Biochemist: The starting design is a 63-residue minibinder against an AMMECR1 domain-containing protein from a Gemmatimonadota bacterium.

Target sequence: MSLTSERGEPLGSDLRSVLLNTARASIGCGVESGSALGVSTEEYEIELRQVRASFVTLRLEETLRGCMGTSHPVRALVEDVAHNAYSAAFLDPRFSPLTADELPRLAIHISVLSPLERLSCPSEADLLALVRPGLDGLLLREGSRRGTLLPSVWETLAEPHVFLRELKVKAGFRGDYWSENIEVFRYTTESFS

Starting binder: DYEEALELLYQFYRYVKRKNKLTPNVEKRIKKWLREIEKPGDGNAEELEEIREQIQSIFDFPI

In silico complex, binder last:
């Protein structure tokens, strides 16, 4: 039935290659015509048509050159990758838009997020008991306040209380804030290049 | 909408300033986004959502 986004099953190497090629093609379209690649999702395998969140990281000679995406699924995965690759190359304010001579030297990394799993966390202690350091990305939301930290942030914020404090501050809360109305979601990432 | 885009932009601005990551390039982009959000006119809904998505993307990923 399902290979399924519900479990976050790894993509096979063929599907990963399709996503990497799509990302590069989209950046190529941006250089050539100023727009991302238009994606006809029906031309792709079912797994790539699932609505999934992703982000794309670009490097030149091992140095960060752009990174864009979101943690909220809004488009079919292949379409999202094309969009995020374009955005990382041309819209990341940390960098000038990518130039044609940079494109052949570009290393592309794609990260695909698992579906968000809502956690039952009446208290912060409940969240601390559930979180898996080194594995979980977390998203907090309450009203219009929202923030997320990727799984990779554990590399620099390894202590769970420190991680959660930073997540709260990023979402616009005080570092010691908690409310029963906070919604908590967790996810993992699958990254490849 | 207009209010959601503005609120997100100010949340992003305050966060990057607090983290000492408000570089001239980031500040220039914030000012550009602000001008685009405040632009008068009836054809802005699609543009506002695109701007909101750009801000959210930058906010969610490493700065």
């Amino acid at each position: 039935m399902s290979l399924t986004s519900e479990r976050g099953e790894p993509l096979g190497s063929d599907l990963r290659s399709v996503l990497l090629n799509t990302a590069r093609a989209s950046i190529g379209c941006g250089v050539e015509s100023g727009s991302a690649l238009g994606v006809s999702t029906e031309e792709y395998e079912i797994e790539l048509r699932q609505v999934r969140a992703s982000f794309v990281t670009l490097r030149l000679e091992e140095t960060l050159r752009g990174c864009m995406g979101t943690s909220h699924p809004v488009r079919a995965l292949v379409e999202d990758v094309a969009h995020n690759a374009y955005s990382a190359a041309f819209l990341d304010p940390r960098f000038s838009p990518l130039t044609a001579d940079e494109l052949p030297r570009l290393a592309i990394h794609i990260s695909v997020l698992s579906p968000l799993e809502r956690l039952s966390c009446p208290s912060e202690a409940d969240l601390l008991a559930l979180v898996r350091p080194g594995l979980d990305g977390l998203l907090l939301r309450e009203g219009s306040r929202r923030g997320t930290l990727l799984p990779s942030v554990w590399e620099t914020l390894a202590e769970p209380h420190v991680f959660l404090r930073e997540l709260k501050v990023k979402a616009g809360f005080r570092g010691d804030y908690w409310s029963e109305n906070i919604e908590v979601f967790r996810y993992t990432t699958e990254s490849f290049s | 909408d207009y209010e959601e885009a503005l609120e997100l932009l100010y949340q992003f601005y305050r966060y990057v300033k607090r983290k000492n990551k408000l570089t001239p390039n980031v500040e220039k982009r914030i000012k550009k986004w602000l001008r685009e959000i405040e632009k008068p006119g009836d054809g802005n809904a699609e543009e506002l959502e695109e701007i909101r998505e750009q801000i959210q993307s930058i906010f969610d990923f490493p700065i």

How does it sit on the target?

Structural biologist: The structures and the changes in binding are all predictions, not measurements. Binder helix 1 runs past target Glu166, Val169 and Lys170, while helix 3 lies against target Met68 and Gly69. In the loop that follows, binder Phe61 nestles among target Phe55, Gly69, Thr70 and Leu150. This is our template, and a mutant that improves on it takes its place.

Biochemist: What does Arg29→Leu do in binder helix 2?

Structural biologist: It is computed to be strongly unfavorable. The arginine rests against target Pro93, but the leucine mutant cannot be placed reliably on the target, so there are no new contacts to explain the result.

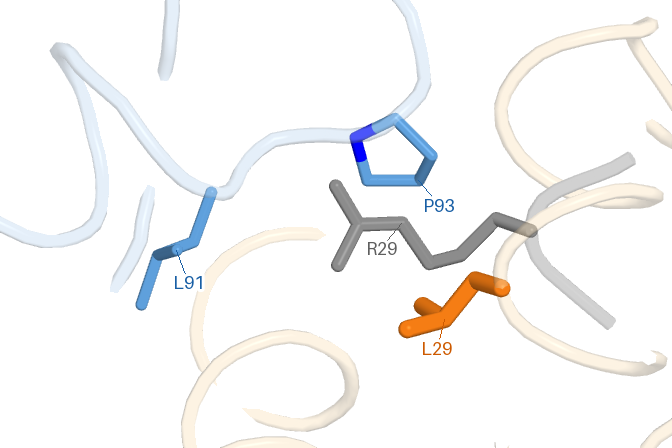
Arg29→Leu laid onto the template's pose, with the old side chain gray, the new one orange, and target Leu91 and Pro93 blue. Throughout, dashed lines are the polar contacts of just the one model drawn; the text counts only contacts that most of the models share.

Biochemist: And Phe61→Ile, in the binder's tail?

Structural biologist: The prediction is essentially neutral, so the template keeps phenylalanine. Isoleucine still meets target Phe55 but gives up the ring's contacts with Gly69, Thr70 and Leu150. Other contacts may compensate: it touches target Cys67, its backbone hydrogen-bonds to target Lys170, and binder Pro62 reaches target Val153.

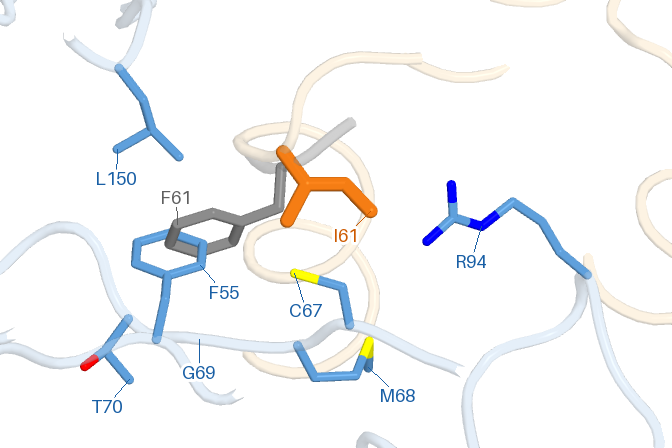
Phe61→Ile among target residues including Phe55, Cys67, Gly69, Thr70 and Leu150.

Biochemist: What about Gln11→Leu in helix 1?

Structural biologist: That is also computed to be about neutral, and glutamine stays. Its amide hydrogen-bonds to the target backbone at Arg146, Lys170 and Ala171, which a leucine side chain cannot do. Leucine instead leans on target Gly172, and binder Glu7 gains a salt bridge to target Arg145, perhaps offsetting the loss.

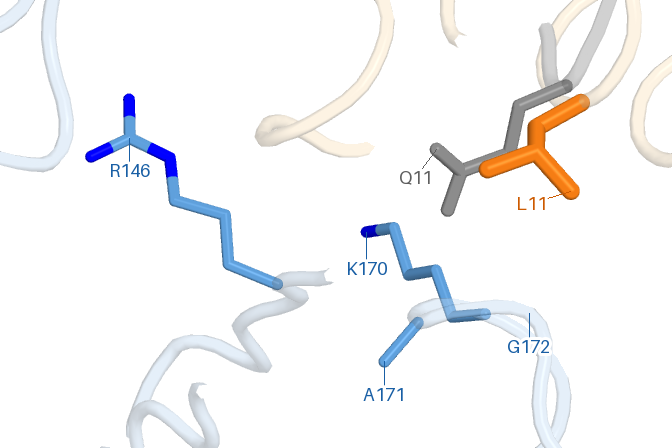
Gln11→Leu beside target Arg146, Lys170, Ala171 and Gly172.

Biochemist: How does Ile63→Pro fare at the binder's C-terminus?

Structural biologist: This mutation is computed to be favorable, and it enters the template. Isoleucine only grazes target Arg94, whereas proline settles against both Arg94 and Leu64. Its ring restricts the backbone, which may hold the tail in a shape that fits this patch.

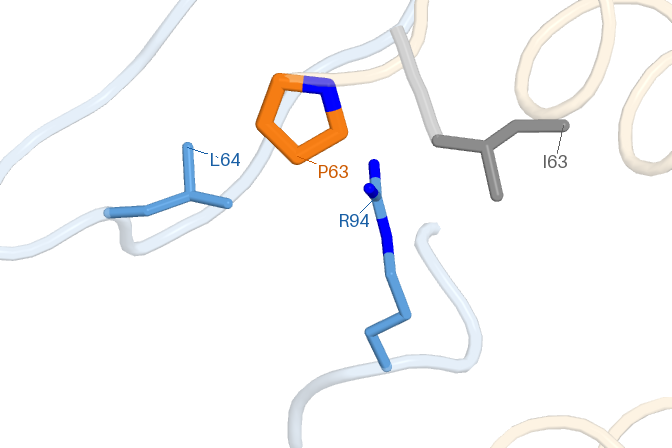
Ile63→Pro near target Leu64 and Arg94, with the old binder laid onto the new pose.

Biochemist: With Pro63 in place, what does Glu53→Pro do in helix 3?

Structural biologist: It comes out as unfavorable. Glutamate forms a salt bridge with target Arg75, while proline finds no lasting partner. Over in helix 1, binder Gln11 loses its hydrogen bonds to target Arg146 and Lys170, and binder Tyr15 loses its bond to target Glu166. Proline may distort helix 3 enough to shift the whole binder.

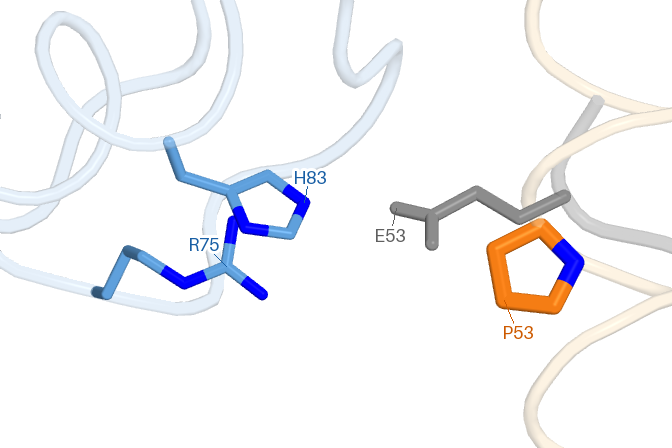
Glu53→Pro with target Arg75 and His83.

Biochemist: And Tyr15→Leu in helix 1?

Structural biologist: The computed effect is strongly unfavorable. Tyrosine lies across target Glu166, Val169 and Lys170 and hydrogen-bonds to Glu166; leucine, shorter and without a hydroxyl, keeps none of this. Binder Gln11 also loses hydrogen bonds, and binder Arg18 leaves target Val169. New contacts with target Ser144 and Leu91 appear elsewhere but seem poor compensation, suggesting that the tyrosine anchors helix 1.

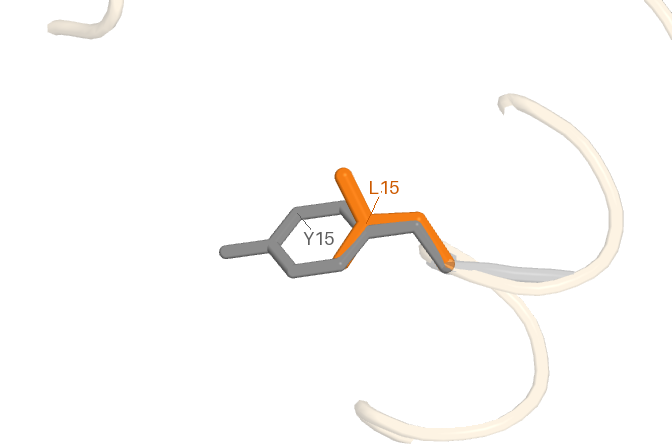
Tyr15→Leu, with the old binder laid onto the new pose and no target residue close enough to draw.

Biochemist: What happens with Ser57→Asp in helix 3?

Structural biologist: That mutant is computed to be highly unfavorable. Serine fits against target Met68 and hydrogen-bonds to the backbone of Gly69. Aspartate still touches Gly69 but loses both interactions, although binder Gln11 gains contact with target Gly172. A charged carboxylate is probably hard to accommodate so near the target backbone.

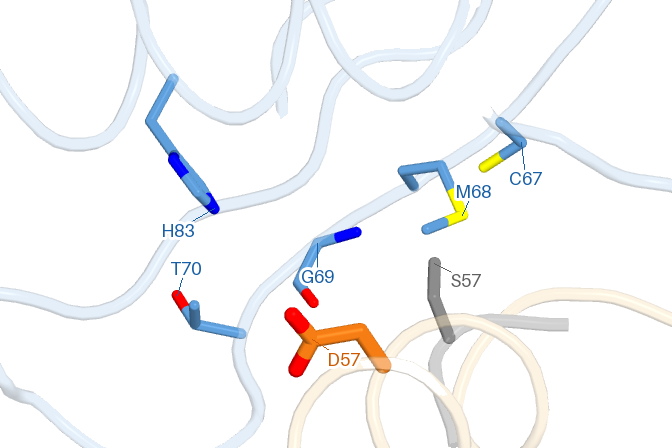
Ser57→Asp beside target Cys67, Met68, Gly69, Thr70 and His83.

Biochemist: And Phe59→Pro, near the end of that helix?

Structural biologist: It is predicted to be strongly unfavorable. Phenylalanine lies against target Lys170, and its backbone hydrogen-bonds to that residue. The mutant has no dependable bound arrangement. Proline both removes the aromatic ring and tends to disrupt helices, and either could be responsible.

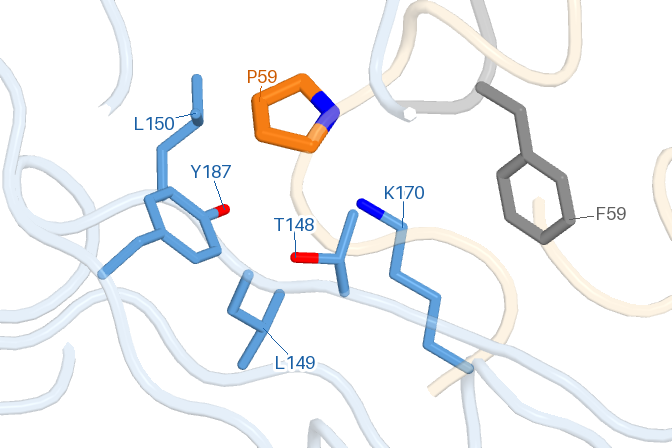
Phe59→Pro laid onto the template's pose, with target Thr148, Leu149, Leu150, Lys170 and Tyr187.

Biochemist: How does Ser57→Gly compare with the template?

Structural biologist: It is computed to be unfavorable, though less so than aspartate. Glycine hydrogen-bonds to target Gly69 backbone to backbone, but lacks serine's contact with target Met68. Binder Arg29 gains a bond to the backbone of target Leu91, while binder Tyr15 loses its bond to target Glu166. Reduced packing and a more flexible helix could both contribute.

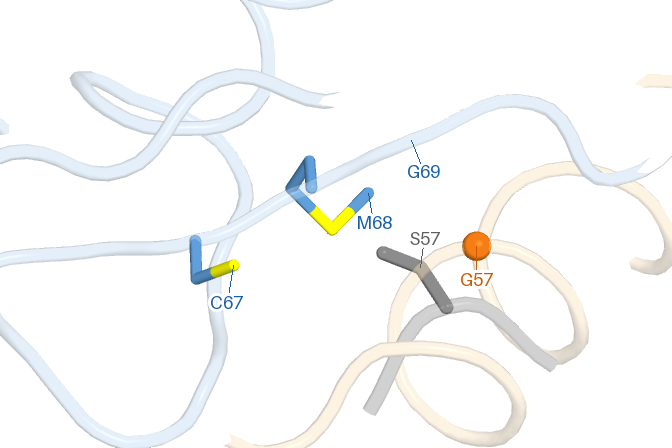
Ser57→Gly with target Cys67, Met68 and Gly69.

Biochemist: What about Lys19→Leu in helix 1?

Structural biologist: The prediction is unfavorable. Lysine makes a salt bridge with target Glu166, which leucine merely brushes. The likely cost is the loss of a positive charge beside that carboxylate.

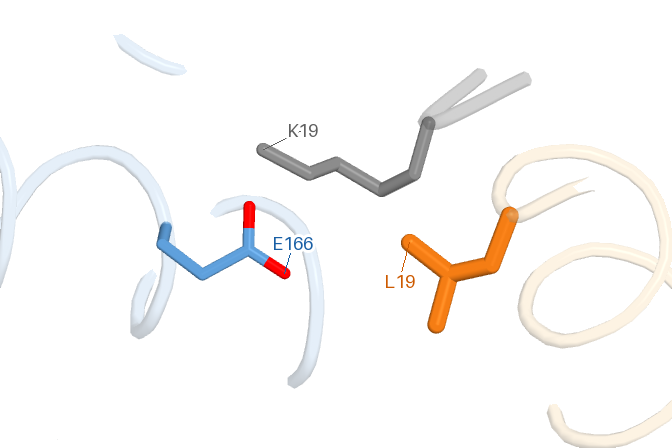
Lys19→Leu next to target Glu166.

Biochemist: And Glu50→Asp in helix 3?

Structural biologist: This one is computed to be unfavorable. Neither residue holds a steady contact with the target, so the interface offers no explanation. Aspartate's weaker tendency to form helices is one possibility.

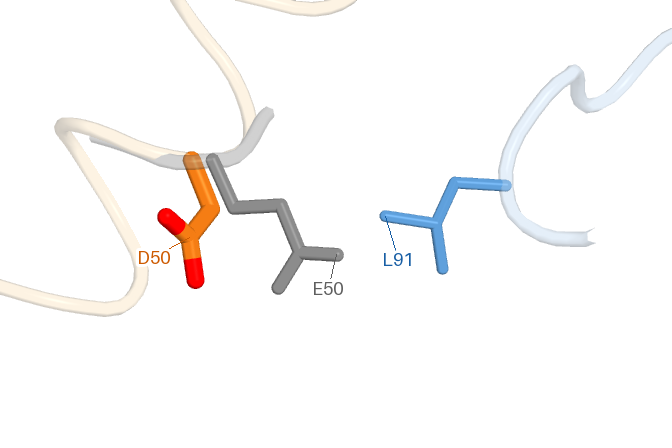
Glu50→Asp with target Leu91.

Biochemist: What does Lys19→Ser do?

Structural biologist: It too is unfavorable in the computation. The salt bridge to target Glu166 disappears, and the short serine makes no stable contact in its place. Since both a nonpolar and a small polar replacement fall short, lysine's charge and reach probably matter.

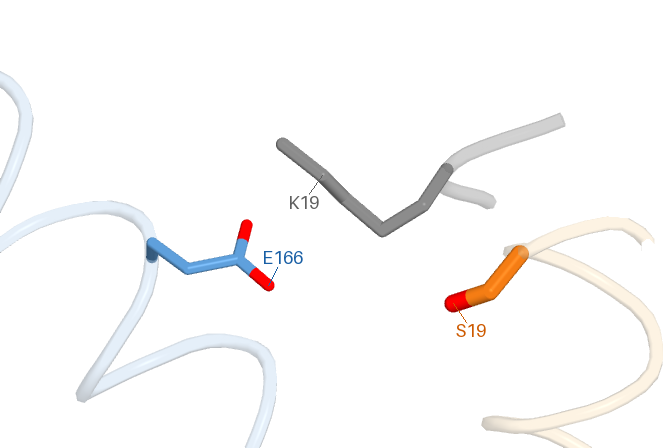
Lys19→Ser with target Glu166.

Biochemist: How about Ile58→Met in helix 3?

Structural biologist: Methionine is computed to be unfavorable. In the template, isoleucine sits against target Met68 and Arg94; methionine keeps these and adds Pro93. However, binder Gln11 loses its hydrogen bonds to target Arg146 and Lys170, as does binder Tyr15 to target Glu166. The longer side chain may nudge helix 1 out of position.

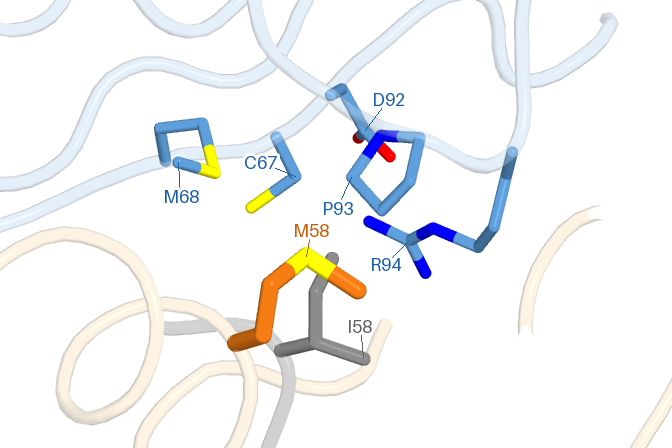
Ile58→Met among target Cys67, Met68, Asp92, Pro93 and Arg94.

Biochemist: And Ser57→Arg?

Structural biologist: The predicted effect is strongly unfavorable. Arginine keeps contact with target Met68 and reaches out to hydrogen-bond with target His83, Asn84 and Ser87, while binder Gln11 and Asp60 also gain contacts. Yet the bond to target Gly69 goes, along with the salt bridge from binder Glu53 to target Arg75. Taken with aspartate and glycine, this suggests the site suits a small residue that can bond to Gly69.

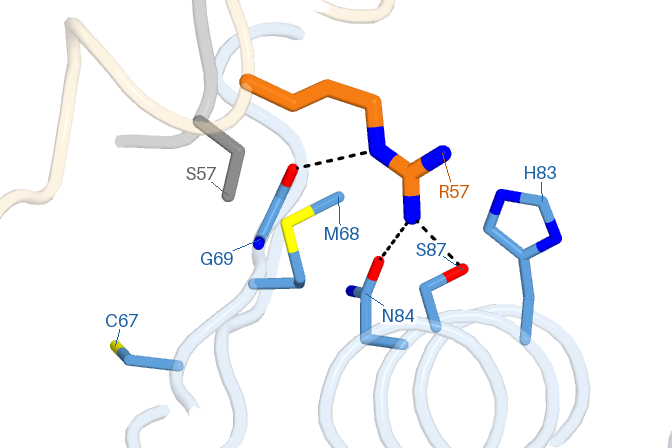
Ser57→Arg with target residues including Met68, Gly69, His83, Asn84 and Ser87.

Biochemist: What happens with Pro63→Met in the tail?

Structural biologist: It is computed to be unfavorable. Proline's contacts with target Leu64 and Arg94 dwindle to a glancing touch on Arg94, much as with the original isoleucine. That points to proline's shape or rigidity, more than hydrophobicity alone.

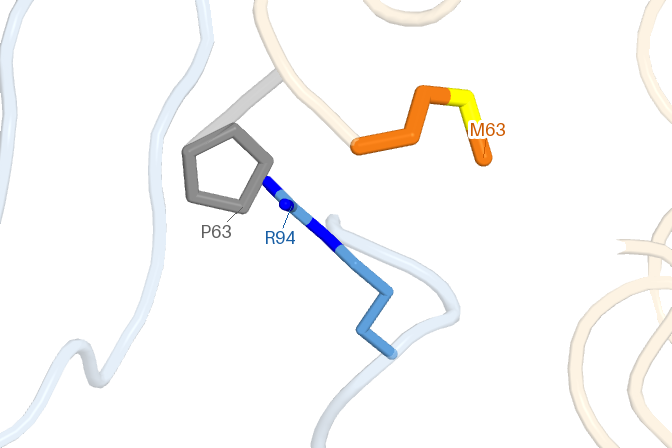
Pro63→Met near target Arg94, with the old binder laid onto the new pose.

Biochemist: And Ala45→Asp, early in helix 3?

Structural biologist: That comes out as unfavorable. Neither alanine nor aspartate engages the target consistently, so the contacts leave this result unexplained.

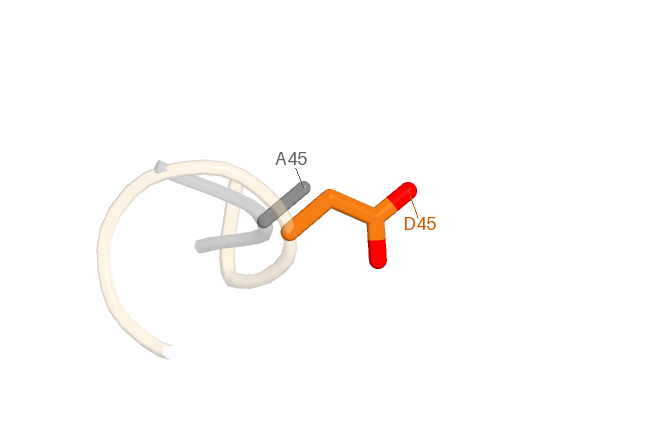
Ala45→Asp, with no target residue near enough to be shown.

Biochemist: What does Arg18→Tyr do in helix 1?

Structural biologist: Tyrosine is computed to be favorable, and it joins Pro63 in the template. Both the old and new residues rest on target Val169, but an aromatic ring may cover that nonpolar side chain better than a flexible, charged arginine. The gain comes even though binder Glu53 loses its salt bridge to target Arg75.

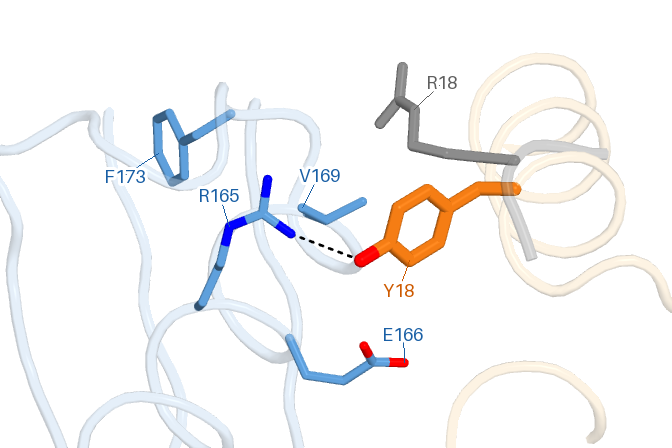
Arg18→Tyr beside target Arg165, Glu166, Val169 and Phe173.

Biochemist: On that template, what about Gln54→Asp in helix 3?

Structural biologist: The mutation is computed to be unfavorable. Glutamine lies against target Met68, which the shorter, charged aspartate hardly reaches. Binder Arg29 and Ile58 gain contacts with target Pro93 and Met68 respectively, while binder Lys19 loses its packing against target Glu166. A longer, neutral side chain probably suits the methionine better.

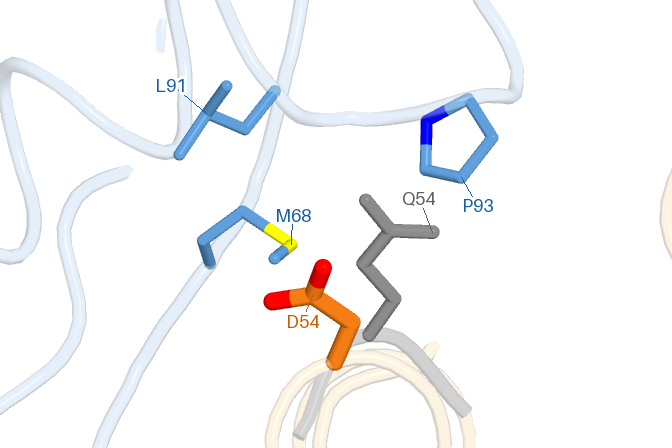
Gln54→Asp with target Met68, Leu91 and Pro93.

Biochemist: Which design is best overall?

Structural biologist: The one carrying Ile63→Pro and Arg18→Tyr. It is computed to be far more favorable than the start, and its interface is predicted with confidence.

Its sequence is: DYEEALELLYQFYRYVKYKNKLTPNVEKRIKKWLREIEKPGDGNAEELEEIREQIQSIFDFPP

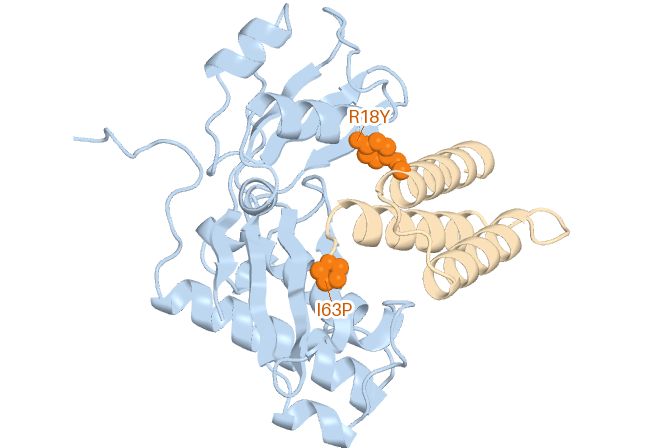
The whole final complex, with the target pale blue, the binder pale orange, and the side chains from Arg18→Tyr and Ile63→Pro as orange spheres.

Biochemist: So what does this target want from a binder?

Structural biologist: Against the target helix bearing Glu166, Val169 and Lys170, the predictions favor tyrosines at binder positions 15 and 18, plus a long, positive lysine at 19. Around target Met68 and Gly69, they favor a small hydrogen-bonding serine at binder position 57, with glutamine at 54 and isoleucine nearby at 58. A proline at 63 fits the tail against target Leu64 and Arg94.

Binder Phe59 on target Lys170 and binder Asp60 paired with target Arg146 also carry the modelled interface, though the first is compared only with proline and the second is never varied. Binder positions 11 and 61 are more forgiving, accepting leucine and isoleucine respectively.

The predictions argue against proline at 53 or 59 in helix 3, bulk, charge or glycine at 57, leucine at 15, 19 or 29, and aspartate at 45, 50 or 54. They also caution against judging a side chain by its own contacts, since a longer one can gain partners while established hydrogen bonds are lost.